The target was a Swt1-like HEPN domain-containing protein.

Target sequence: MSDVSSLREWLFKGLTVEAALNDLESDGIAVRASTDPHALQRVMPLEDFSADLRASAMKALPAYLAFHVFENSAREVVSERLAEKLGPEWWDQAASIKLKGKVEGRQKSEGRDRWHMRRGATEIYYTDFGDLASLIQNNWEHFEDLFPDINWVVSRFDELEKSRNIVAHNNLLEAHEVGRITLYLRDWVRQVG

Starting minibinder sequence: MMTLEEAERRLWRRARRALRKGRSYNLILLIAYIIAFEHFGDDAKGFIEFFFDFEEEFFEIYS

Structure prediction before any mutation:
């Protein structure tokens, strides 16, 4: 009974985002968001989804995009600053044993399923907002000139992680939550831009 | 409320300024997101079209 519902929800999360991006590309809009085309090979064809599900995914796409662009900017700031301060082997120096284990686990899982990608010294791409907050917090001396204080960063990244998890479960964010996220993006640009 | 043409000019002005300052591609995309959000609000399709029209053209310049 719930197996069909759970599979449809999982497919909706992955396929509806891809379907919205594909619809934009069919309208001549080139999309640069990183998506693995093989991620969809294990799922049902997109034409099996209703127009209502596709419309709902289109409404969710701006929030998904916000997290994508913000996460990439945050990863870049953290990795570039730590590489500048600690040298090319910064990951081994800056990342805790716990974080290294989490990232190694994620790399192993992805490598088992996707052999065409090379991820060498790019551990930062396997971090989430919580991990990035931890990196900043544990290496605060290298970031204190960028941000007003450590709690400013930690609290914002914590809220972003919670909001991202809502979207990842195919739930729409309320309007006031989207507005809060956008305010945090403006604040981020002001600090690192 | 900003017209579409004004939003496009503002985005390109800020993007070119950021590029001259040596700012990253990811930061410039974040700026594009913010401007798209300000202009389109609840119009998700227009928002996404504006953002990816910019990203497509800017990628050729940045790369």
């Amino acid at each position: 009974m719930s197996d069909v519902s759970s599979l449809r929800e999982w497919l909706f999360k992955g396929l509806t985002v891809e379907a919205a991006l594909n619809d934009l590309e069919s309208d001549g809009i080139a999309v640069r968001a990183s998506t693995d085309p093989h991620a969809l090979q294990r799922v049902m064809p997109l034409e099996d989804f209703s127009a209502d599900l596709r419309a709902s995914a289109m409404k969710a796409l701006p929030a998904y995009l916000a997290f994508h662009v913000f996460e990439n900017s945050a990863r870049e700031v953290v990795s570039e600053r730590l590489a500048e301060k600690l040298g090319p082997e910064w990951w081994d120096q800056a990342a805790s044993i716990k974080l290294k284990g989490k990232v190694e686990g994620r790399q192993k899982s992805e490598g088992r399923d996707r052999w065409h990608m090379r991820r060498g010294a790019t551990e930062i791409y396997y971090t989430d907002f919580g991990d990035l907050a931890s990196l900043i917090q544990n290496n605060w001396e290298h970031f204190e000139d960028l941000f007003p204080d450590i709690n400013w960063v930690v609290s914002r990244f914590d809220e972003l992680e919670k909001s991202r998890n809502i979207v990842a479960h195919n739930n729409l964010l309320e309007a006031h939550e989207v507005g809060r996220i956008t305010l945090y993006l403006r604040d981020w640009v002001r600090q690192v831009g | 409320m900003m017209t579409l043409e004004e939003a496009e000019r503002r985005l390109w002005r800020r993007a070119r300024r950021a590029l001259r300052k040596g700012r990253s591609y990811n930061l410039i995309l974040l700026i594009a997101y913010i401007i798209a959000f300000e202009h389109f609000g609840d119009d998700a399709k227009g928002f996404i079209e504006f953002f990816f029209d910019f990203e497509e053209e800017f990628f050729e310049i940045y790369s």

All structures and changes in binding described here were predicted by a model, and none was measured.

## Mutant 1: L30H and I34Q

The predicted outcome for L30H with I34Q was a large loss of affinity relative to the starting design, which remained the incumbent. Both positions lay in binder helix 2, where L30 had nestled among target V69, F70, L185, W188 and V189, and I34 had rested against target L185 and R186. The model could not place the mutant confidently on the target. Burying polar groups without hydrogen-bond partners is costly, which probably made histidine and glutamine poor matches for this greasy patch.

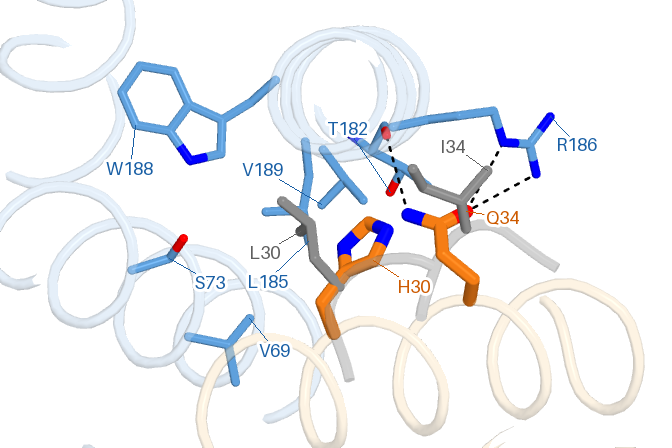
Binder L30H and I34Q, with old side chains in gray, new ones in orange, and target residues including V69, L185, R186 and V189 in blue. Dashes in these pictures mark polar contacts in a single prediction; some don't hold up in repeat predictions, and the text doesn't count them.

## Mutant 2: S24K and K45M

With S24K and K45M, the binder's predicted affinity fell sharply, and the pair was dropped. S24, in the loop before helix 2, had hydrogen-bonded to target E76, whereas K45 in helix 3 had no steady partner. No reliable binding pose emerged. Lysine beside a glutamate might sound attractive, but its long side chain may not have fitted where serine made a short bond. An effect of K45M could not be excluded.

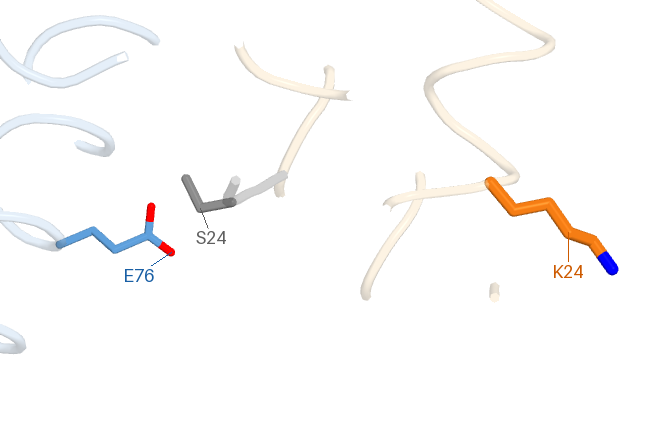
Binder S24K, overlaid on the earlier design's pose, beside target E76.

## Mutant 3: F37Q and K45E

F37Q and K45E gave what was predicted to be a far better binder, and this mutant became the incumbent. In helix 2, F37 had covered target V178, G179 and T182, while Q37 met only T182. In helix 3, E45 just grazed target M58. Elsewhere, binder E49 gained a salt bridge to target R8, binder F47 and F52 reached target L65 and L7 respectively, and binder Y33 stopped packing against target P62.

Glutamine may have suited the partly polar surface near target T182, or the charge reversal may have helped helix 3 settle. Neither substitution was tested alone.

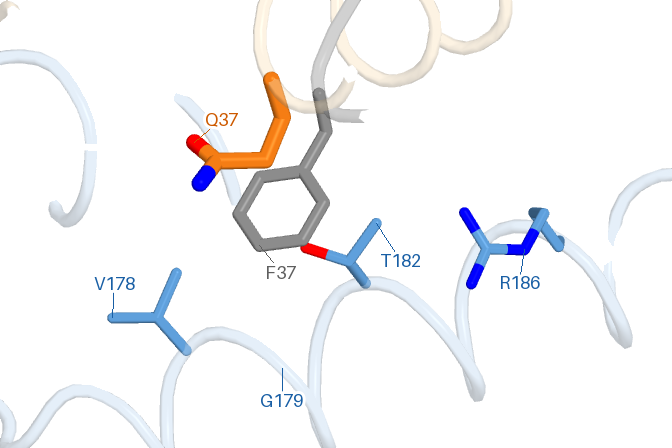
Binder F37Q with target V178, G179, T182 and R186.

## Mutant 4: L30W and A44Y

Against the incumbent, L30W and A44Y were predicted to weaken binding greatly, and neither was kept. L30 had occupied the hydrophobic patch around target F70 and L185, and A44 in helix 3 had sat against target P62. The mutant had no convincing docked arrangement. Both substitutions put large rings at close contacts, so crowding was a plausible cause.

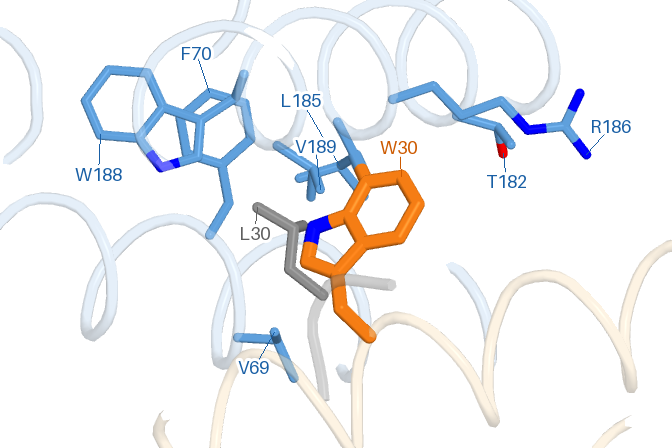
Binder L30W among target residues including V69, F70, L185 and W188.

## Mutant 5: Y25E and F51V

The Y25E and F51V mutant showed better computed binding and took over as the incumbent. Position 25 in helix 2 had no lasting target contact before or after, and V51 in helix 3 kept phenylalanine's contact with target L65. Binder N26 and L29 gained contact with target V69, and binder Q37 with target V178. Meanwhile, binder Y33 lost its hydrogen bond to the target P62 backbone and its contact with target L65, and the salt bridge from binder E49 to target R8 disappeared.

The smaller valine may have let the helices seat differently, but this mixed exchange did not clearly explain the gain.

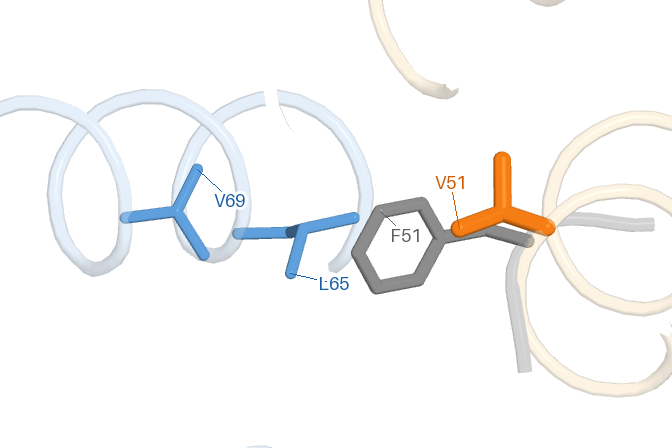
Binder F51V beside target L65 and V69.

## Mutant 6: R23S and Q37L

The prediction placed R23S with Q37L far below the incumbent, so both were discarded. Loop residue R23 had lain against target G193 and hydrogen-bonded to its backbone, while S23 held no steady contact. L37 touched target P62 in place of V178 and T182. Binder Y33 also moved from target L185 to L65 and V69, among other shifts. Serine was presumably too short to replace arginine, and leucine may have drawn helix 2 into a less favorable position.

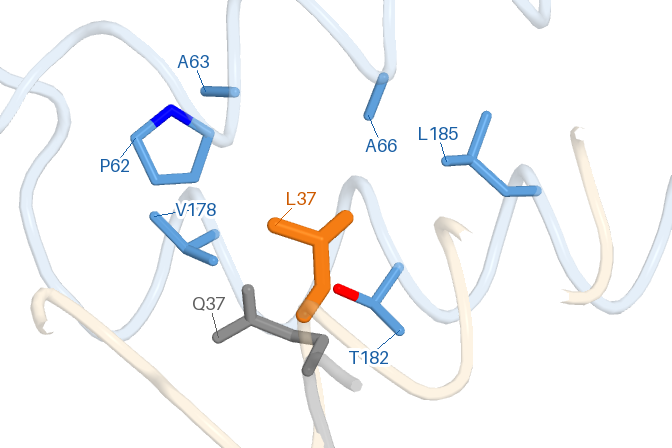
Binder Q37L with target residues including P62, V178, T182 and L185.

## Mutant 7: I34D and E38W

For I34D with E38W, the predicted result was a steep loss of affinity, and the incumbent stood. These helix 2 positions had shared target R186: I34 leaned on it and on target L185, while E38 formed a salt bridge with it. The model found no trustworthy pose. Tryptophan removed the bridging charge, and aspartate at 34 apparently could not compensate, perhaps because it sat where nonpolar packing was needed.

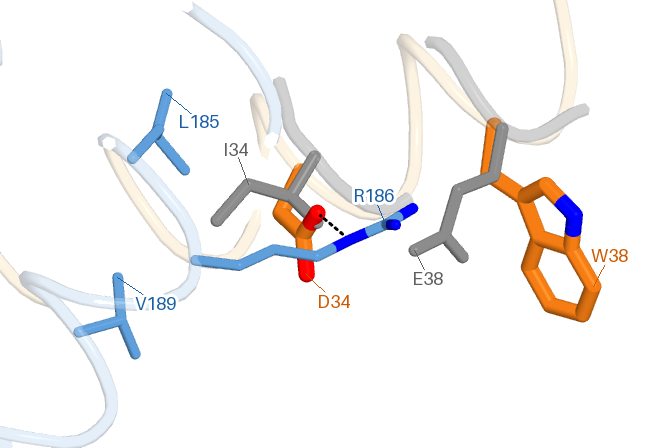
Binder I34D and E38W with target L185, R186 and V189.

## Mutant 8: R23N and I34K

With R23N and I34K, modelled affinity dropped a long way, and neither was carried forward. R23 had held the backbone of target G193, and I34 had covered target L185 and R186. The mutant's placement was too uncertain to assign new contacts. Asparagine lacked arginine's reach, and lysine would have brought a positive charge close to target R186, so either could have contributed.

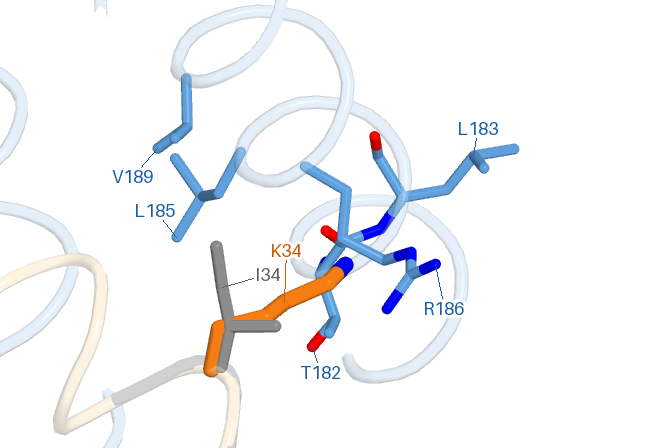
Binder I34K, overlaid on the earlier design's pose, near target T182, L185, R186 and V189.

## Mutant 9: N26Y and V51K

N26Y and V51K made what was expected to be a much poorer binder than the incumbent, which stayed. Near the start of helix 2, N26 had fitted against target V69, N72, S73 and E76, hydrogen-bonding to E76. V51 had touched target L65. No confident complex was obtained. Tyrosine was probably too bulky for that small polar site, and lysine offered a charge to a hydrophobic partner.

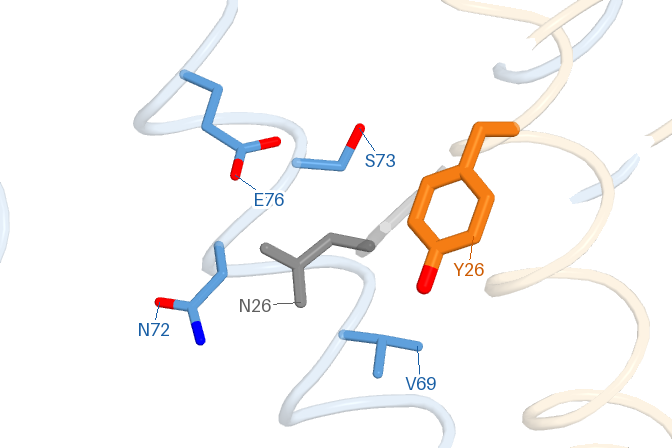
Binder N26Y, superimposed on the earlier design's pose, with target V69, N72, S73 and E76.

## Mutant 10: L30V and V51I

Compared with the incumbent, L30V and V51I were predicted to leave a poorer binder, and they were set aside. V30 still met target V69, L185 and V189 but no longer reached F70, while I51 retained target L65. Binder L27 and Y33 picked up target V192 and L65 respectively, but binder N26, Q37 and F52 lost target V69, V178 and L11. These conservative substitutions preserved docking, though valine may have underfilled the space that leucine occupied.

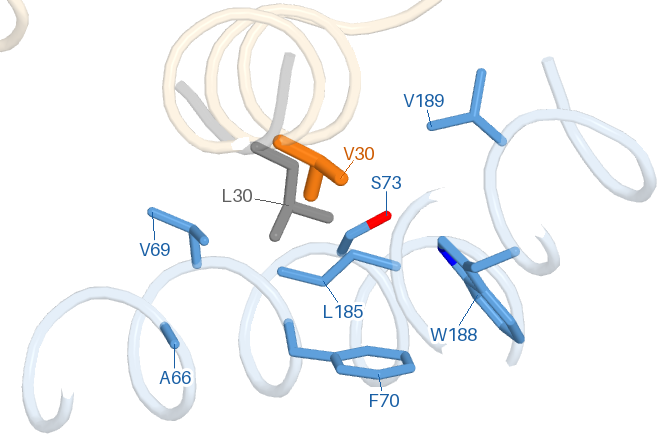
Binder L30V among target residues including V69, F70, L185 and V189.

## Mutant 11: E38V and F52W

The E38V and F52W mutant showed much poorer predicted binding and was rejected. E38 had paired with target R186, and F52 in helix 3 had been tucked among target L7, R8, L11 and L65. The model could not settle on a binding mode. Valine could not form the salt bridge, and tryptophan may have been too large for the phenylalanine site.

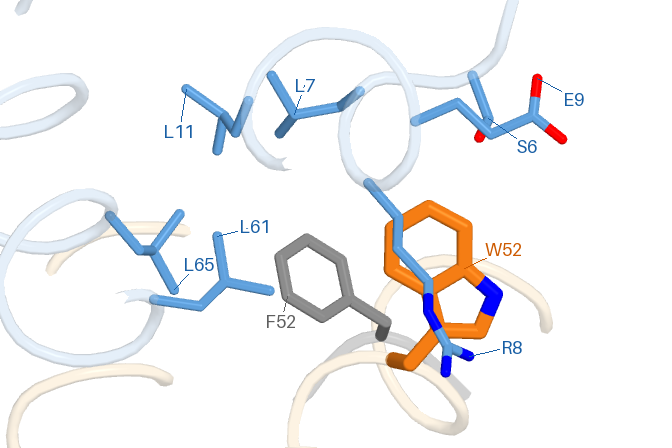
Binder F52W, overlaid on the earlier design's pose, near target L7, R8, L11, L61 and L65.

## Mutant 12: R14Q and F47V

The model ranked R14Q with F47V above the incumbent, and both were carried forward. R14 in helix 1 had only brushed target V189, and Q14 had no steady partner. In helix 3, V47 kept the contact with target P62. Binder A44 and E45 now met target M58, and binder E55 reached target V4, while binder L27, Q37 and F52 lost target G193, T182 and L11 respectively. Trimming the ring might have let helix 3 lie closer, although R14Q could also have contributed.

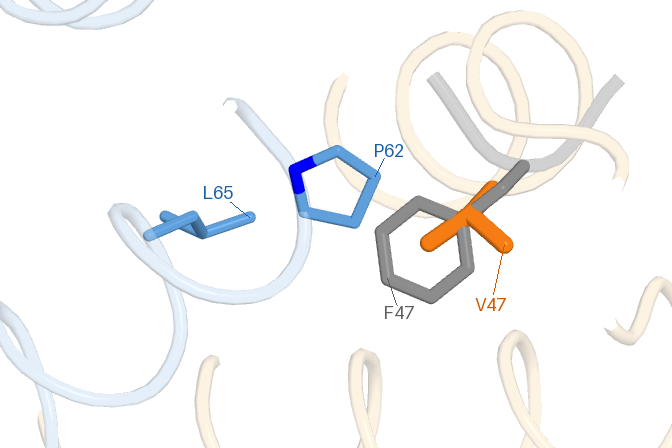
Binder F47V beside target P62 and L65.

## Mutant 13: L29Y and F52W

For L29Y with F52W, the prediction was a large loss of affinity, leaving the incumbent in place. In helix 2, Y29 touched target V69 as leucine had. W52 kept target R8 but traded V4, L7 and L65 for L11 and L61. Binder Q37 regained target T182, but binder R23 lost its hydrogen bond to the target V192 backbone, and binder N26 and A44 lost target V69 and M58. Both mutants containing W52 had fared badly, suggesting a poor fit for the larger ring, though neither isolated it.

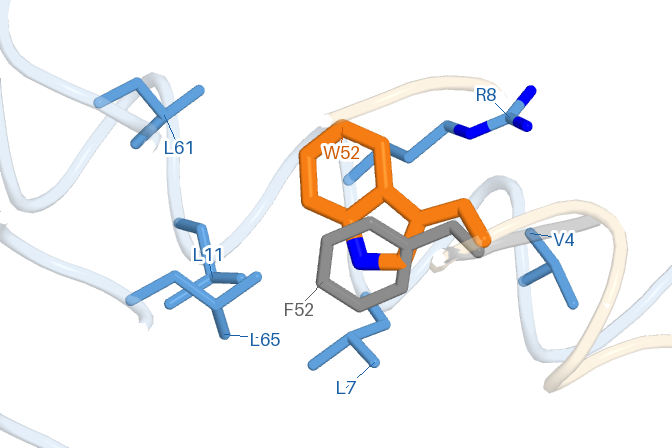
Binder F52W with target V4, L7, R8, L11, L61 and L65.

## Mutant 14: I48V and F59D

With I48V and F59D, both in helix 3, computed affinity fell, and the pair was not retained. I48 had spanned target R8, M58, L61 and P62, whereas V48 reached only L61 and P62. F59 had no stable target contact, and D59 merely skimmed target V4. Binder N26 also lost target V69. Reduced packing at 48 was the simplest explanation, although aspartate could also have destabilized the helix.

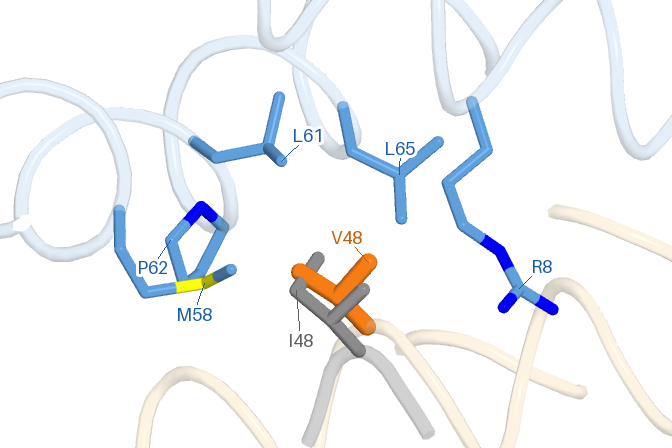
Binder I48V with target R8, M58, L61, P62 and L65.

## Mutant 15: L27D and E45K

L27D and E45K produced a far poorer binder by prediction, and the incumbent held. L27 in helix 2 had rested on target V189 and V192, and E45 on target M58. The mutant could not be docked with confidence. Because the starting design had docked with K45, suspicion fell mainly on aspartate facing the target's valines.

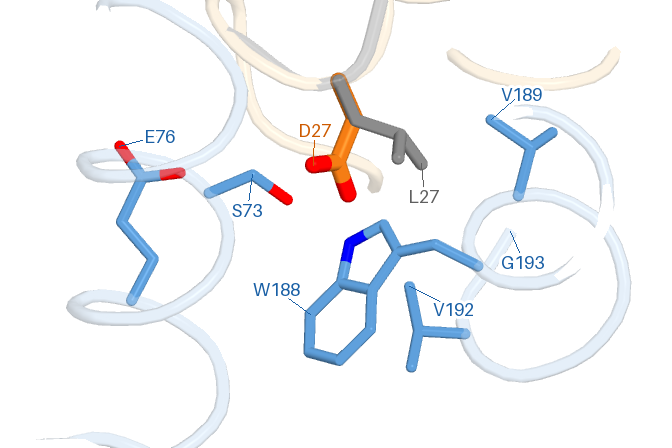
Binder L27D, superimposed on the earlier design's pose, near target W188, V189, V192 and G193.

## The best design and what the target favored

Mutant 12 was the best overall, with far better predicted binding than the start. It carried R14Q, Y25E, F37Q, K45E, F47V and F51V.

Final sequence: MMTLEEAERRLWRQARRALRKGRSENLILLIAYIIAQEHFGDDAEGVIEFVFDFEEEFFEIYS

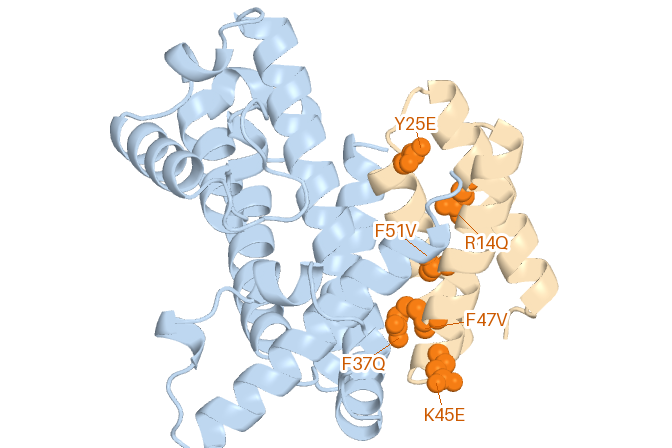
The final complex, with the target in pale blue, the binder in pale orange, and side chains that differ from the start as orange spheres.

Since substitutions came in pairs, preferences at single positions were inferences. The predictions favored aliphatic side chains on binder helix 2, with L27, L30 and I34 covering the patch formed by target V69, F70, L185, V189 and V192. Around it they favored specific polar partners: binder R23 for the target's C-terminal backbone, compact S24 and N26 for target E76, and E38 for target R186. On helix 3, they favored a small A44 against target P62, isoleucine at 48 to reach target R8 and M58, and phenylalanine at 52 against target V4, L7 and L65.

Extra bulk was generally not rewarded, as the better designs replaced binder phenylalanines with glutamine at 37 and valine at 47 and 51. The predictions argued against polar or charged residues at binder positions 27, 30, 34 and 51, larger rings at 26, 30, 44 and 52, shorter side chains at 23, 30 and 48, and giving up the negative charge at 38.